The target is a DUF3244 domain-containing protein from Prevotellaceae.

Target sequence: MRRIFFYTTLLFVLMAQYPQVSFAEKRNLIFTVCKINPSDVPNDTPQRTIMMMPSVAIDEYELFFSDSHPSYIIRLENEDEYVVFEQSIPEDVLQLEIPLELKGDYKLILFQGKRMFISNITL

Starting antibody Fv, with VH and VL each numbered sequentially: VH: EVQLVQSGGDLVQPGGSLRLSCAVSGFTFSDSGMTWVRQAPGRGLEWVSLIFIEGVTNYADSVKGRFTISRDNSKNTLYLQMNSLRVEDTAVYYCARGDGKRGEKIGFDYWGQGTLVTVSS VL: DIQMTQSPSALSASVGDRVTITCQASQDIFLLLNWYQQKPGKAPKLLIYDASNLHTGVPSRFSGGGSGTDFTFTISSLQPEDIATYYCHQGLIAPYTFGQGTKVELK

Computed backbone of the complex, before any changes:
Amino acid sequence: MRRIFFYTTLLFVLMAQYPQVSFAEKRNLIFTVCKINPSDVPNDTPQRTIMMMPSVAIDEYELFFSDSHPSYIIRLENEDEYVVFEQSIPEDVLQLEIPLELKGDYKLILFQGKRMFISNITL
Amino acid sequence: EVQLVQSGGDLVQPGGSLRLSCAVSGFTFSDSGMTWVRQAPGRGLEWVSLIFIEGVTNYADSVKGRFTISRDNSKNTLYLQMNSLRVEDTAVYYCARGDGKRGEKIGFDYWGQGTLVTVSS
Amino acid sequence: DIQMTQSPSALSASVGDRVTITCQASQDIFLLLNWYQQKPGKAPKLLIYDASNLHTGVPSRFSGGGSGTDFTFTISSLQPEDIATYYCHQGLIAPYTFGQGTKVELK
């Protein structure tokens, strides 16, 4: 009787000490905008670039693009600002796998026209 | 003094294989992206492949599936494994350093001396 | 792929002349354009990166300019040692394409 209670209590304690494994879930990336050619965008330009932010979600190593997205070039930079990955993303590409070799914190950059859109990700 | 010393060029038959080497000194090899560029006789420069510092690779479509770029940071050596060689792969092959930071990685600032690969029957 | 078109394909000039080479990209490459010099039997040498920055040790008679799709490379006063083929090169995205080259010769 007492040994059965002891094992039952120990099991509950062990289960409480191991947090549940979180399910991987899609999350929307938050972008900031930078302009690459300052001569092409006057200072009095409306804030339309902010309102036209990319709609991109990430789930672990998978990126998901909206089905109406413009063409992008994707670039990943590590914490030391070295480029570690880049690829074209045509309008008809709705999903992209980030190379599985990449682990850590990266700056994800999307180039569209004369703009860069920057988000931070952890892989 | 930065040096990129190449070896491994040869005459091979179509369908053959060859491995090019590029031994590097004078900079921290592990902090630089590396590239291969080729030049067919009497022709312009053609980018072949690049390896980023964290091991991601890119290839020109003309060599995808046949060529493999790799690096050994412990030996400061860049490699190009060329399989299923074709006559159109005949060229001088150059290794070069691609500087790895945004704005700086785009220039291939130091080059090897080149090595000739000839593919003919 | 981004196509890089140089003009002219060849030119002849005298010592002391100003030489200008143009490079046009098939799409916007921002400032990510480089210029190389190649002499016969030698590896290319980087002269200019990011459209206008001189690489270390490059003489000040070399200059570059432009952005977006239209770029220029200038030798302000041609010297005999500048006889070479010059290539532009885009560093934005793979394949990192080169222009077809411009051969510069003495008159």

All structures and binding changes here are computed predictions, not measurements.

## Candidate 1

What do VH E54F and VL I93R together do to affinity for the target?

They are predicted to lower it sharply, so the starting design remains the running best. VH E54, in CDR-H2, hydrogen-bonds to target N78 and Y106 and rests against V84. VL I93, in CDR-L3, lies against target I73, E86 and Q87. The variant cannot be placed reliably on the target, so its contacts are unknown. Phenylalanine cannot make glutamate's hydrogen bonds, and arginine may fit poorly beside target I73; either could be responsible.

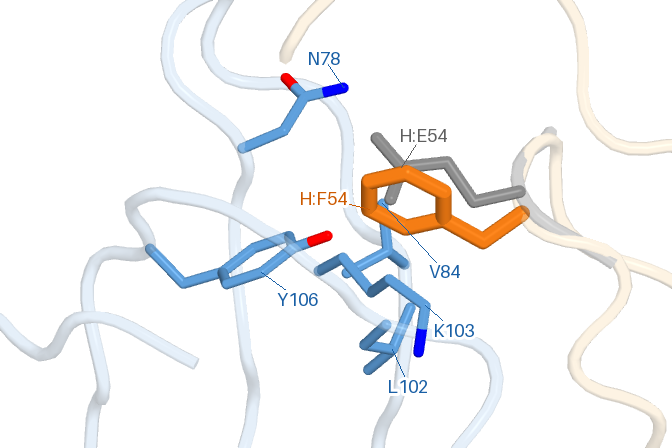
VH E54F laid onto the earlier pose near target N78, V84 and Y106, with the old side chain gray, the new one orange and target residues blue. Dashes in these pictures mark polar contacts in a single prediction; the text goes by what most predictions agree on, which may be fewer bonds.

## Candidate 2

Is VH I53T with VL F30Q harmful or helpful to the complex?

Neither; the pair is predicted to be roughly neutral and is not kept. In CDR-H2, VH I53 packs against target Y82, which the smaller threonine only grazes. In CDR-L1, VL Q30 retains phenylalanine's contacts with target I36, F111, G113 and K114, and adds hydrogen bonds to the G113 and R115 backbone. A gain may offset a loss, or both may matter little.

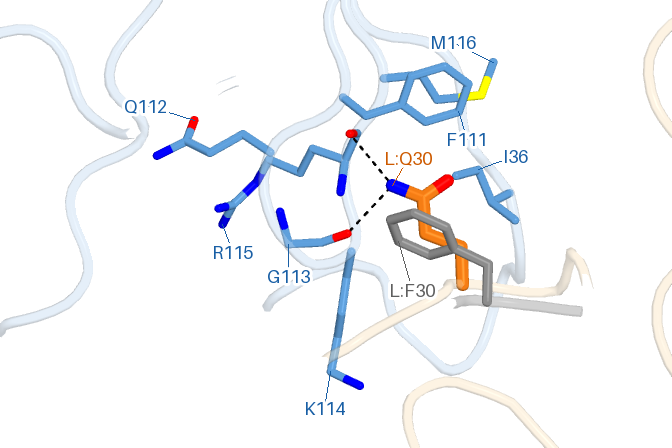
VL F30Q beside target I36, F111, G113, K114 and R115.

## Candidate 3

Consider VH G100Q with VL L32F. Does the pair raise, lower or preserve binding?

It raises predicted binding, and this candidate becomes the running best. VL L32, in CDR-L1, only brushes target R75, whereas phenylalanine reaches target F111, taking over that contact from VL F30. In CDR-H3, VH G100 has a backbone hydrogen bond to target V83, while glutamine just skims Y82 and V83. The new aromatic pairing is a plausible benefit, but neither substitution is tested alone.

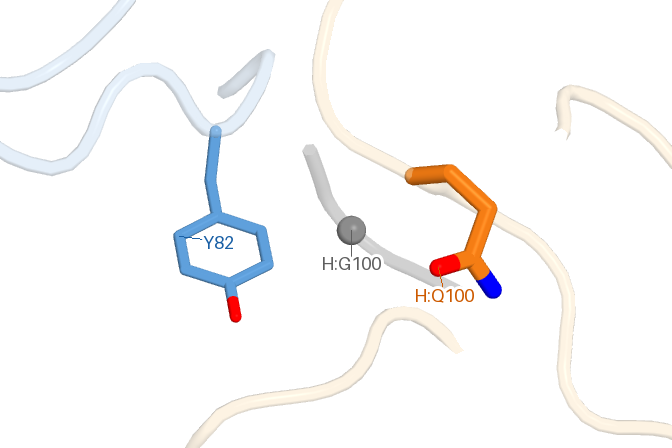
VH G100Q beside target Y82.

## Candidate 4

Is binding gained or reduced with VH R102G?

Neither; modelled binding is about the same, and arginine stays. Glycine gives up this CDR-H3 residue's salt bridge to target E77 and its packing against M116. It also removes a positive charge near target K107 and forms a backbone hydrogen bond with E81, which may balance the loss.

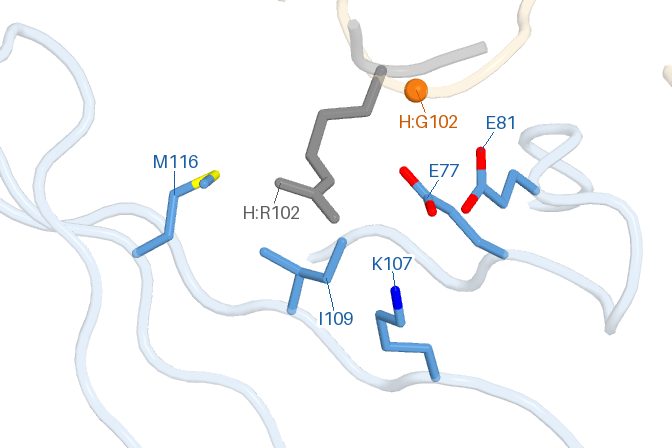
VH R102G among target E77, E81, K107, I109 and M116.

## Candidate 5

How does the VL F30Y variant stack up against the running best on binding?

It comes out ahead in the prediction and is carried forward. Tyrosine keeps phenylalanine's packing against target I36 and G113, reaches F111, and hydrogen-bonds to the G113 backbone. A ring with a polar tip seems to suit this mix of nonpolar side chains and accessible backbone. Elsewhere, VL F32 gains contact with target R75, while VH R102 loses its salt bridge to target E77.

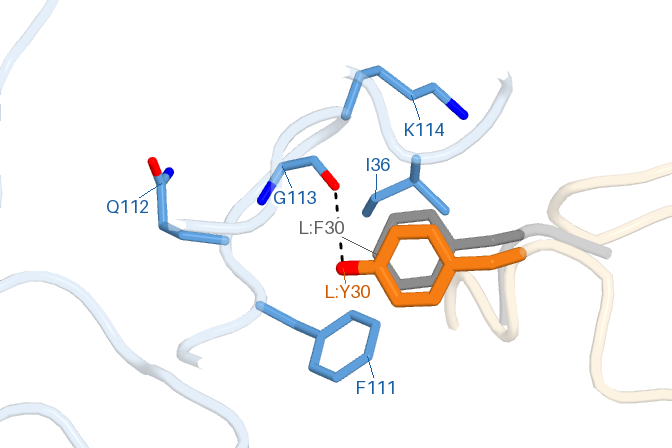
VL F30Y beside target I36, F111 and G113.

## Candidate 6

Rank VH R102G plus VL L92I against the running best: which binds more strongly?

The running best is predicted to, so both substitutions are dropped. VH residue 102 makes the same backbone hydrogen bond to target E81 either way. In CDR-L3, VL I92 still touches target I73 but lacks leucine's backbone hydrogen bond to R75, perhaps because branching near the backbone shifts the loop. Since VH R102G alone is neutral in an earlier background, VL L92I is the likelier cause.

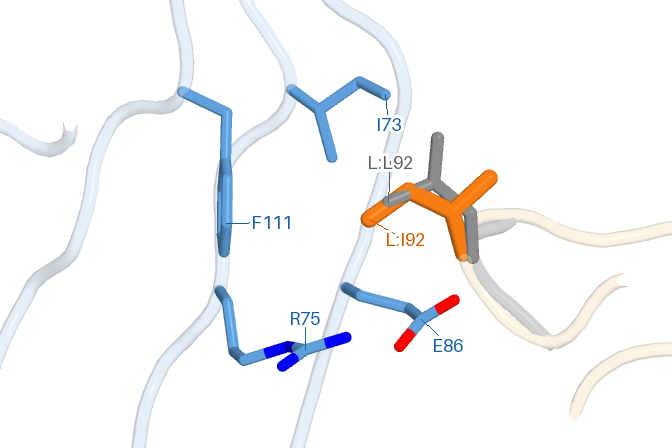
VL L92I near target I73, R75, E86 and F111.

## Candidate 7

What happens to affinity with VH F52Y, VL F32G and VL Y96M?

Predicted affinity falls, and the running best stands. VH F52, in CDR-H2, lies along target V83 through E86; tyrosine keeps most of this, trading packing against E86 for a hydrogen bond. VL G32 loses the ring's contacts with target R75 and F111. VL M96, in CDR-L3, loses tyrosine's packing and hydrogen bond with target E86. The two VL losses could explain the decline, though their shares cannot be separated from that of VH F52Y.

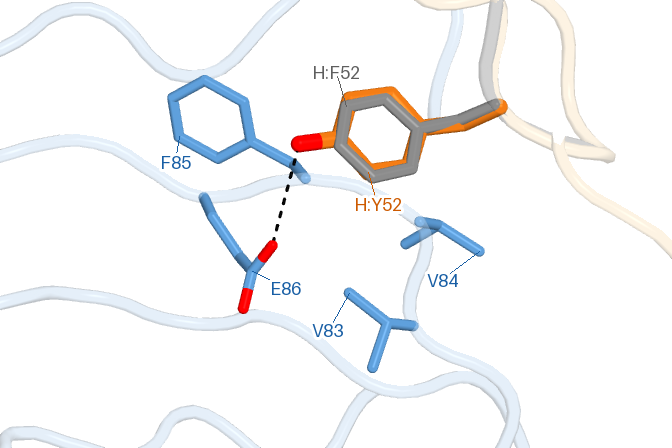
VH F52Y along target V83, V84, F85 and E86.

## Candidate 8

Does VH I53V help or harm the complex?

Neither; the computed effect is roughly neutral, and isoleucine is retained. Valine is one carbon smaller but still rests against target Y82, suggesting that either branched nonpolar side chain serves here.

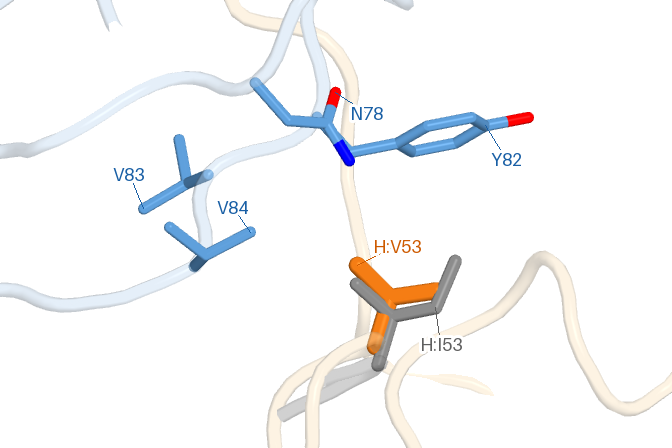
VH I53V near target N78, Y82, V83 and V84.

## Candidate 9

Consider VH D99E. Does it raise, lower or preserve binding?

It roughly preserves predicted binding and is not adopted. Both aspartate and the longer glutamate make only glancing contact with target Y82 from this CDR-H3 position. With the same charge and no new partner, there is apparently little to gain or lose.

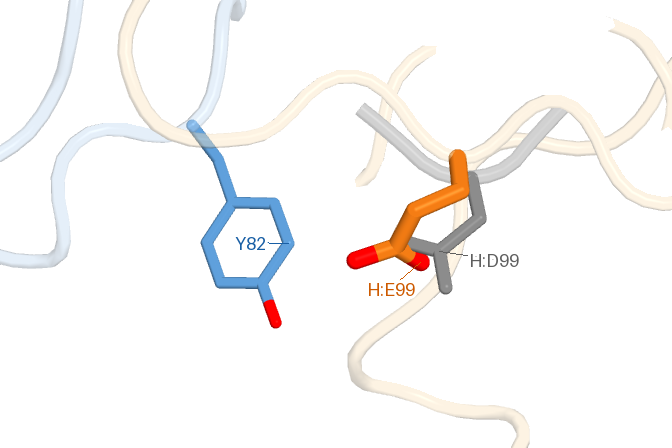
VH D99E beside target Y82.

## Candidate 10

Is binding gained or reduced with VH D31W, I53V and E54D?

Predicted binding is greatly reduced, and none of the three is kept. In CDR-H1, VH D31 grazes target Y82, while W31 hydrogen-bonds to it through the backbone. VH V53 keeps its packing against that same residue. VH D54 still touches target V84 but loses glutamate's hydrogen bonds to N78 and Y106 and its packing against L102 and Y106.

Aspartate has the same charge but probably lacks the reach. VH I53V is neutral alone, which points toward VH E54D, although a cost from the bulky tryptophan cannot be excluded.

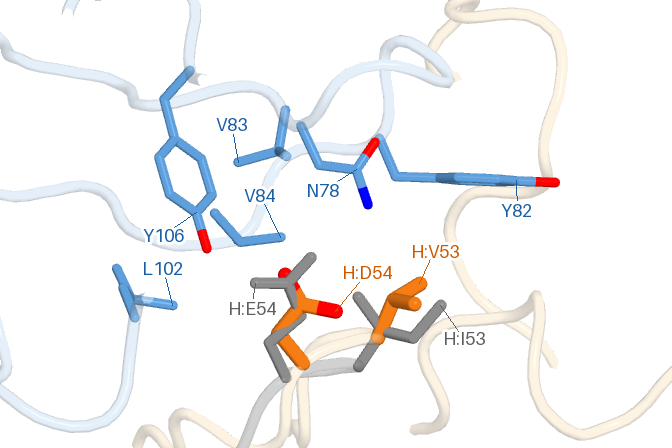
VH E54D and I53V among target N78, Y82, V84, L102 and Y106.

## Candidate 11

How does a variant with VH G98P, D99P and G103R compare with the running best?

It is ahead on predicted binding and becomes the running best. All three sit in CDR-H3. VH R103 replaces glycine's backbone hydrogen bond to target E81 with a salt bridge. VH residue 98 has no lasting target contact before or after, and VH P99 gives up a faint touch on target Y82.

Nearby, VH Q100 gains a backbone hydrogen bond with target V83, and VH K101 engages the target's D80 backbone and E81, although VL F32 loses its packing against target R75 and F111. The prolines may stiffen CDR-H3 so that its basic residues face this acidic loop, but no substitution is isolated.

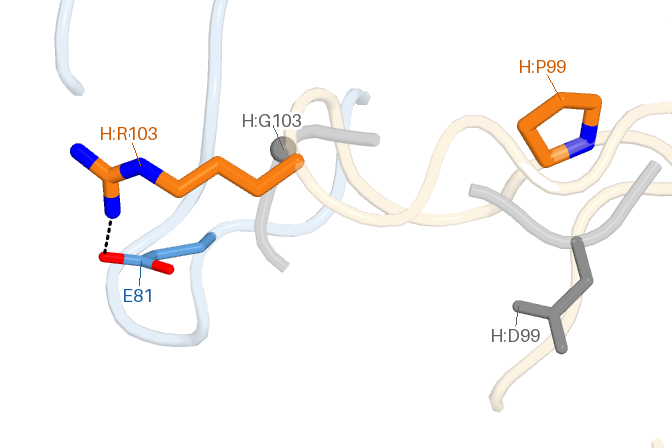
VH G103R and D99P near target E81, with the old binder laid onto the new pose.

## Candidate 12

Rank VH F52M against the running best: which binds more strongly?

The running best has the stronger modelled binding, so phenylalanine stays. Methionine keeps contact with target V84, F85 and E86 but loses V83. A broad, rigid ring probably covers this stretch better than a slim, flexible chain.

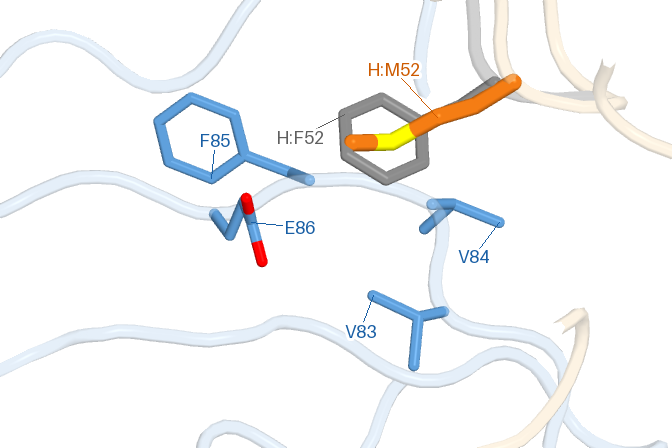
VH F52M along target V83, V84, F85 and E86.

## Candidate 13

What does combining VH Q100M and VL I93V do to affinity?

It lowers predicted affinity, and the pair is set aside. VH M100 keeps glutamine's packing against target Y82 and its backbone hydrogen bond with V83. VL V93 still touches target I73 and E86 while exchanging Q87 for S88. These small contact changes do not explain the decline.

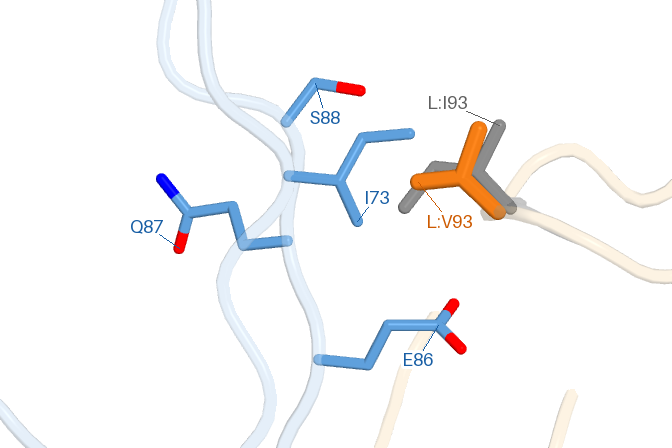
VL I93V near target I73, E86, Q87 and S88.

## Candidate 14

Is VL I93V alone harmful or helpful to the complex?

Neither; it is predicted to be roughly neutral, and the running best is unchanged. Valine keeps isoleucine's contacts with target I73, E86 and Q87 and adds S88. This suggests that the previous decline comes from VH Q100M, alone or in combination with the valine.

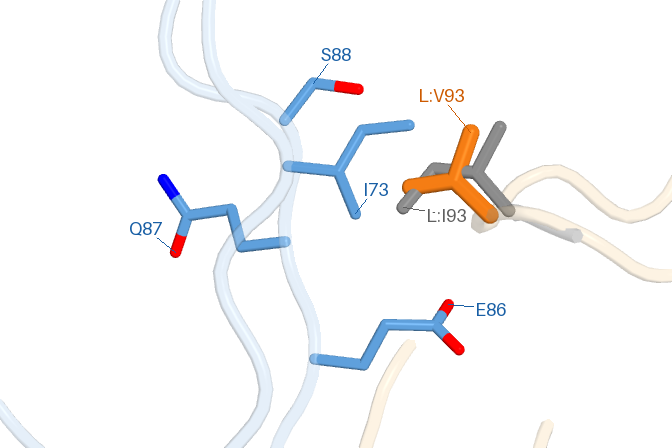
VL I93V beside target I73, E86, Q87 and S88.

## What the predictions favor

The overall best is candidate 11, predicted to bind far better than the start. It carries VH G98P, D99P, G100Q and G103R, with VL F30Y and L32F.

Final design: VH: EVQLVQSGGDLVQPGGSLRLSCAVSGFTFSDSGMTWVRQAPGRGLEWVSLIFIEGVTNYADSVKGRFTISRDNSKNTLYLQMNSLRVEDTAVYYCARPPQKRREKIGFDYWGQGTLVTVSS VL: DIQMTQSPSALSASVGDRVTITCQASQDIYLFLNWYQQKPGKAPKLLIYDASNLHTGVPSRFSGGGSGTDFTFTISSLQPEDIATYYCHQGLIAPYTFGQGTKVELK

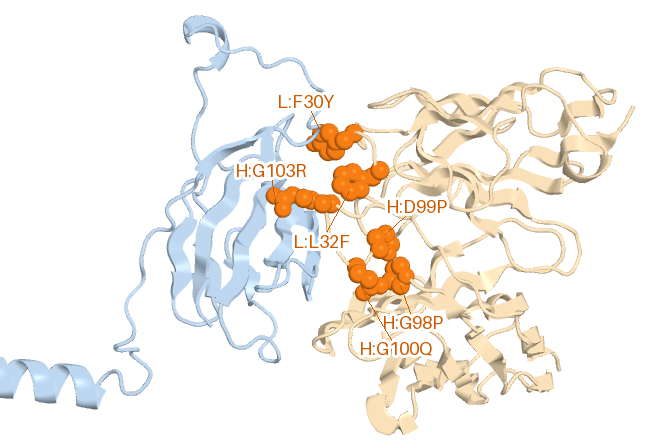
The final complex, with the target pale blue, the binder pale orange and side chains that differ from the start as orange spheres.

In CDR-H2, the predictions favor phenylalanine at VH 52 to cover target V83 through E86, and glutamate at VH 54 to reach target N78 and Y106. In CDR-H3, they favor glutamine at VH 100 and, as a set, prolines at VH 98 and 99 with an arginine at VH 103 facing target E81.

On VL, the clearest preference is tyrosine at 30, packing against target I36 and hydrogen-bonding to the G113 backbone. Support for VL F32, L92 and Y96 comes only from combined substitutions. VH 53 and VL 93 accept isoleucine or valine, and the VH R102 salt bridge appears dispensable where tested alone.

Above all, the predictions argue against replacing VH E54, since both candidates that do so fare far worse, though each carries other substitutions. They also disfavor methionine at VH 52 and, less certainly, methionine at VH 100, isoleucine at VL 92, arginine at VL 93 and removal of the rings at VL 32 and 96.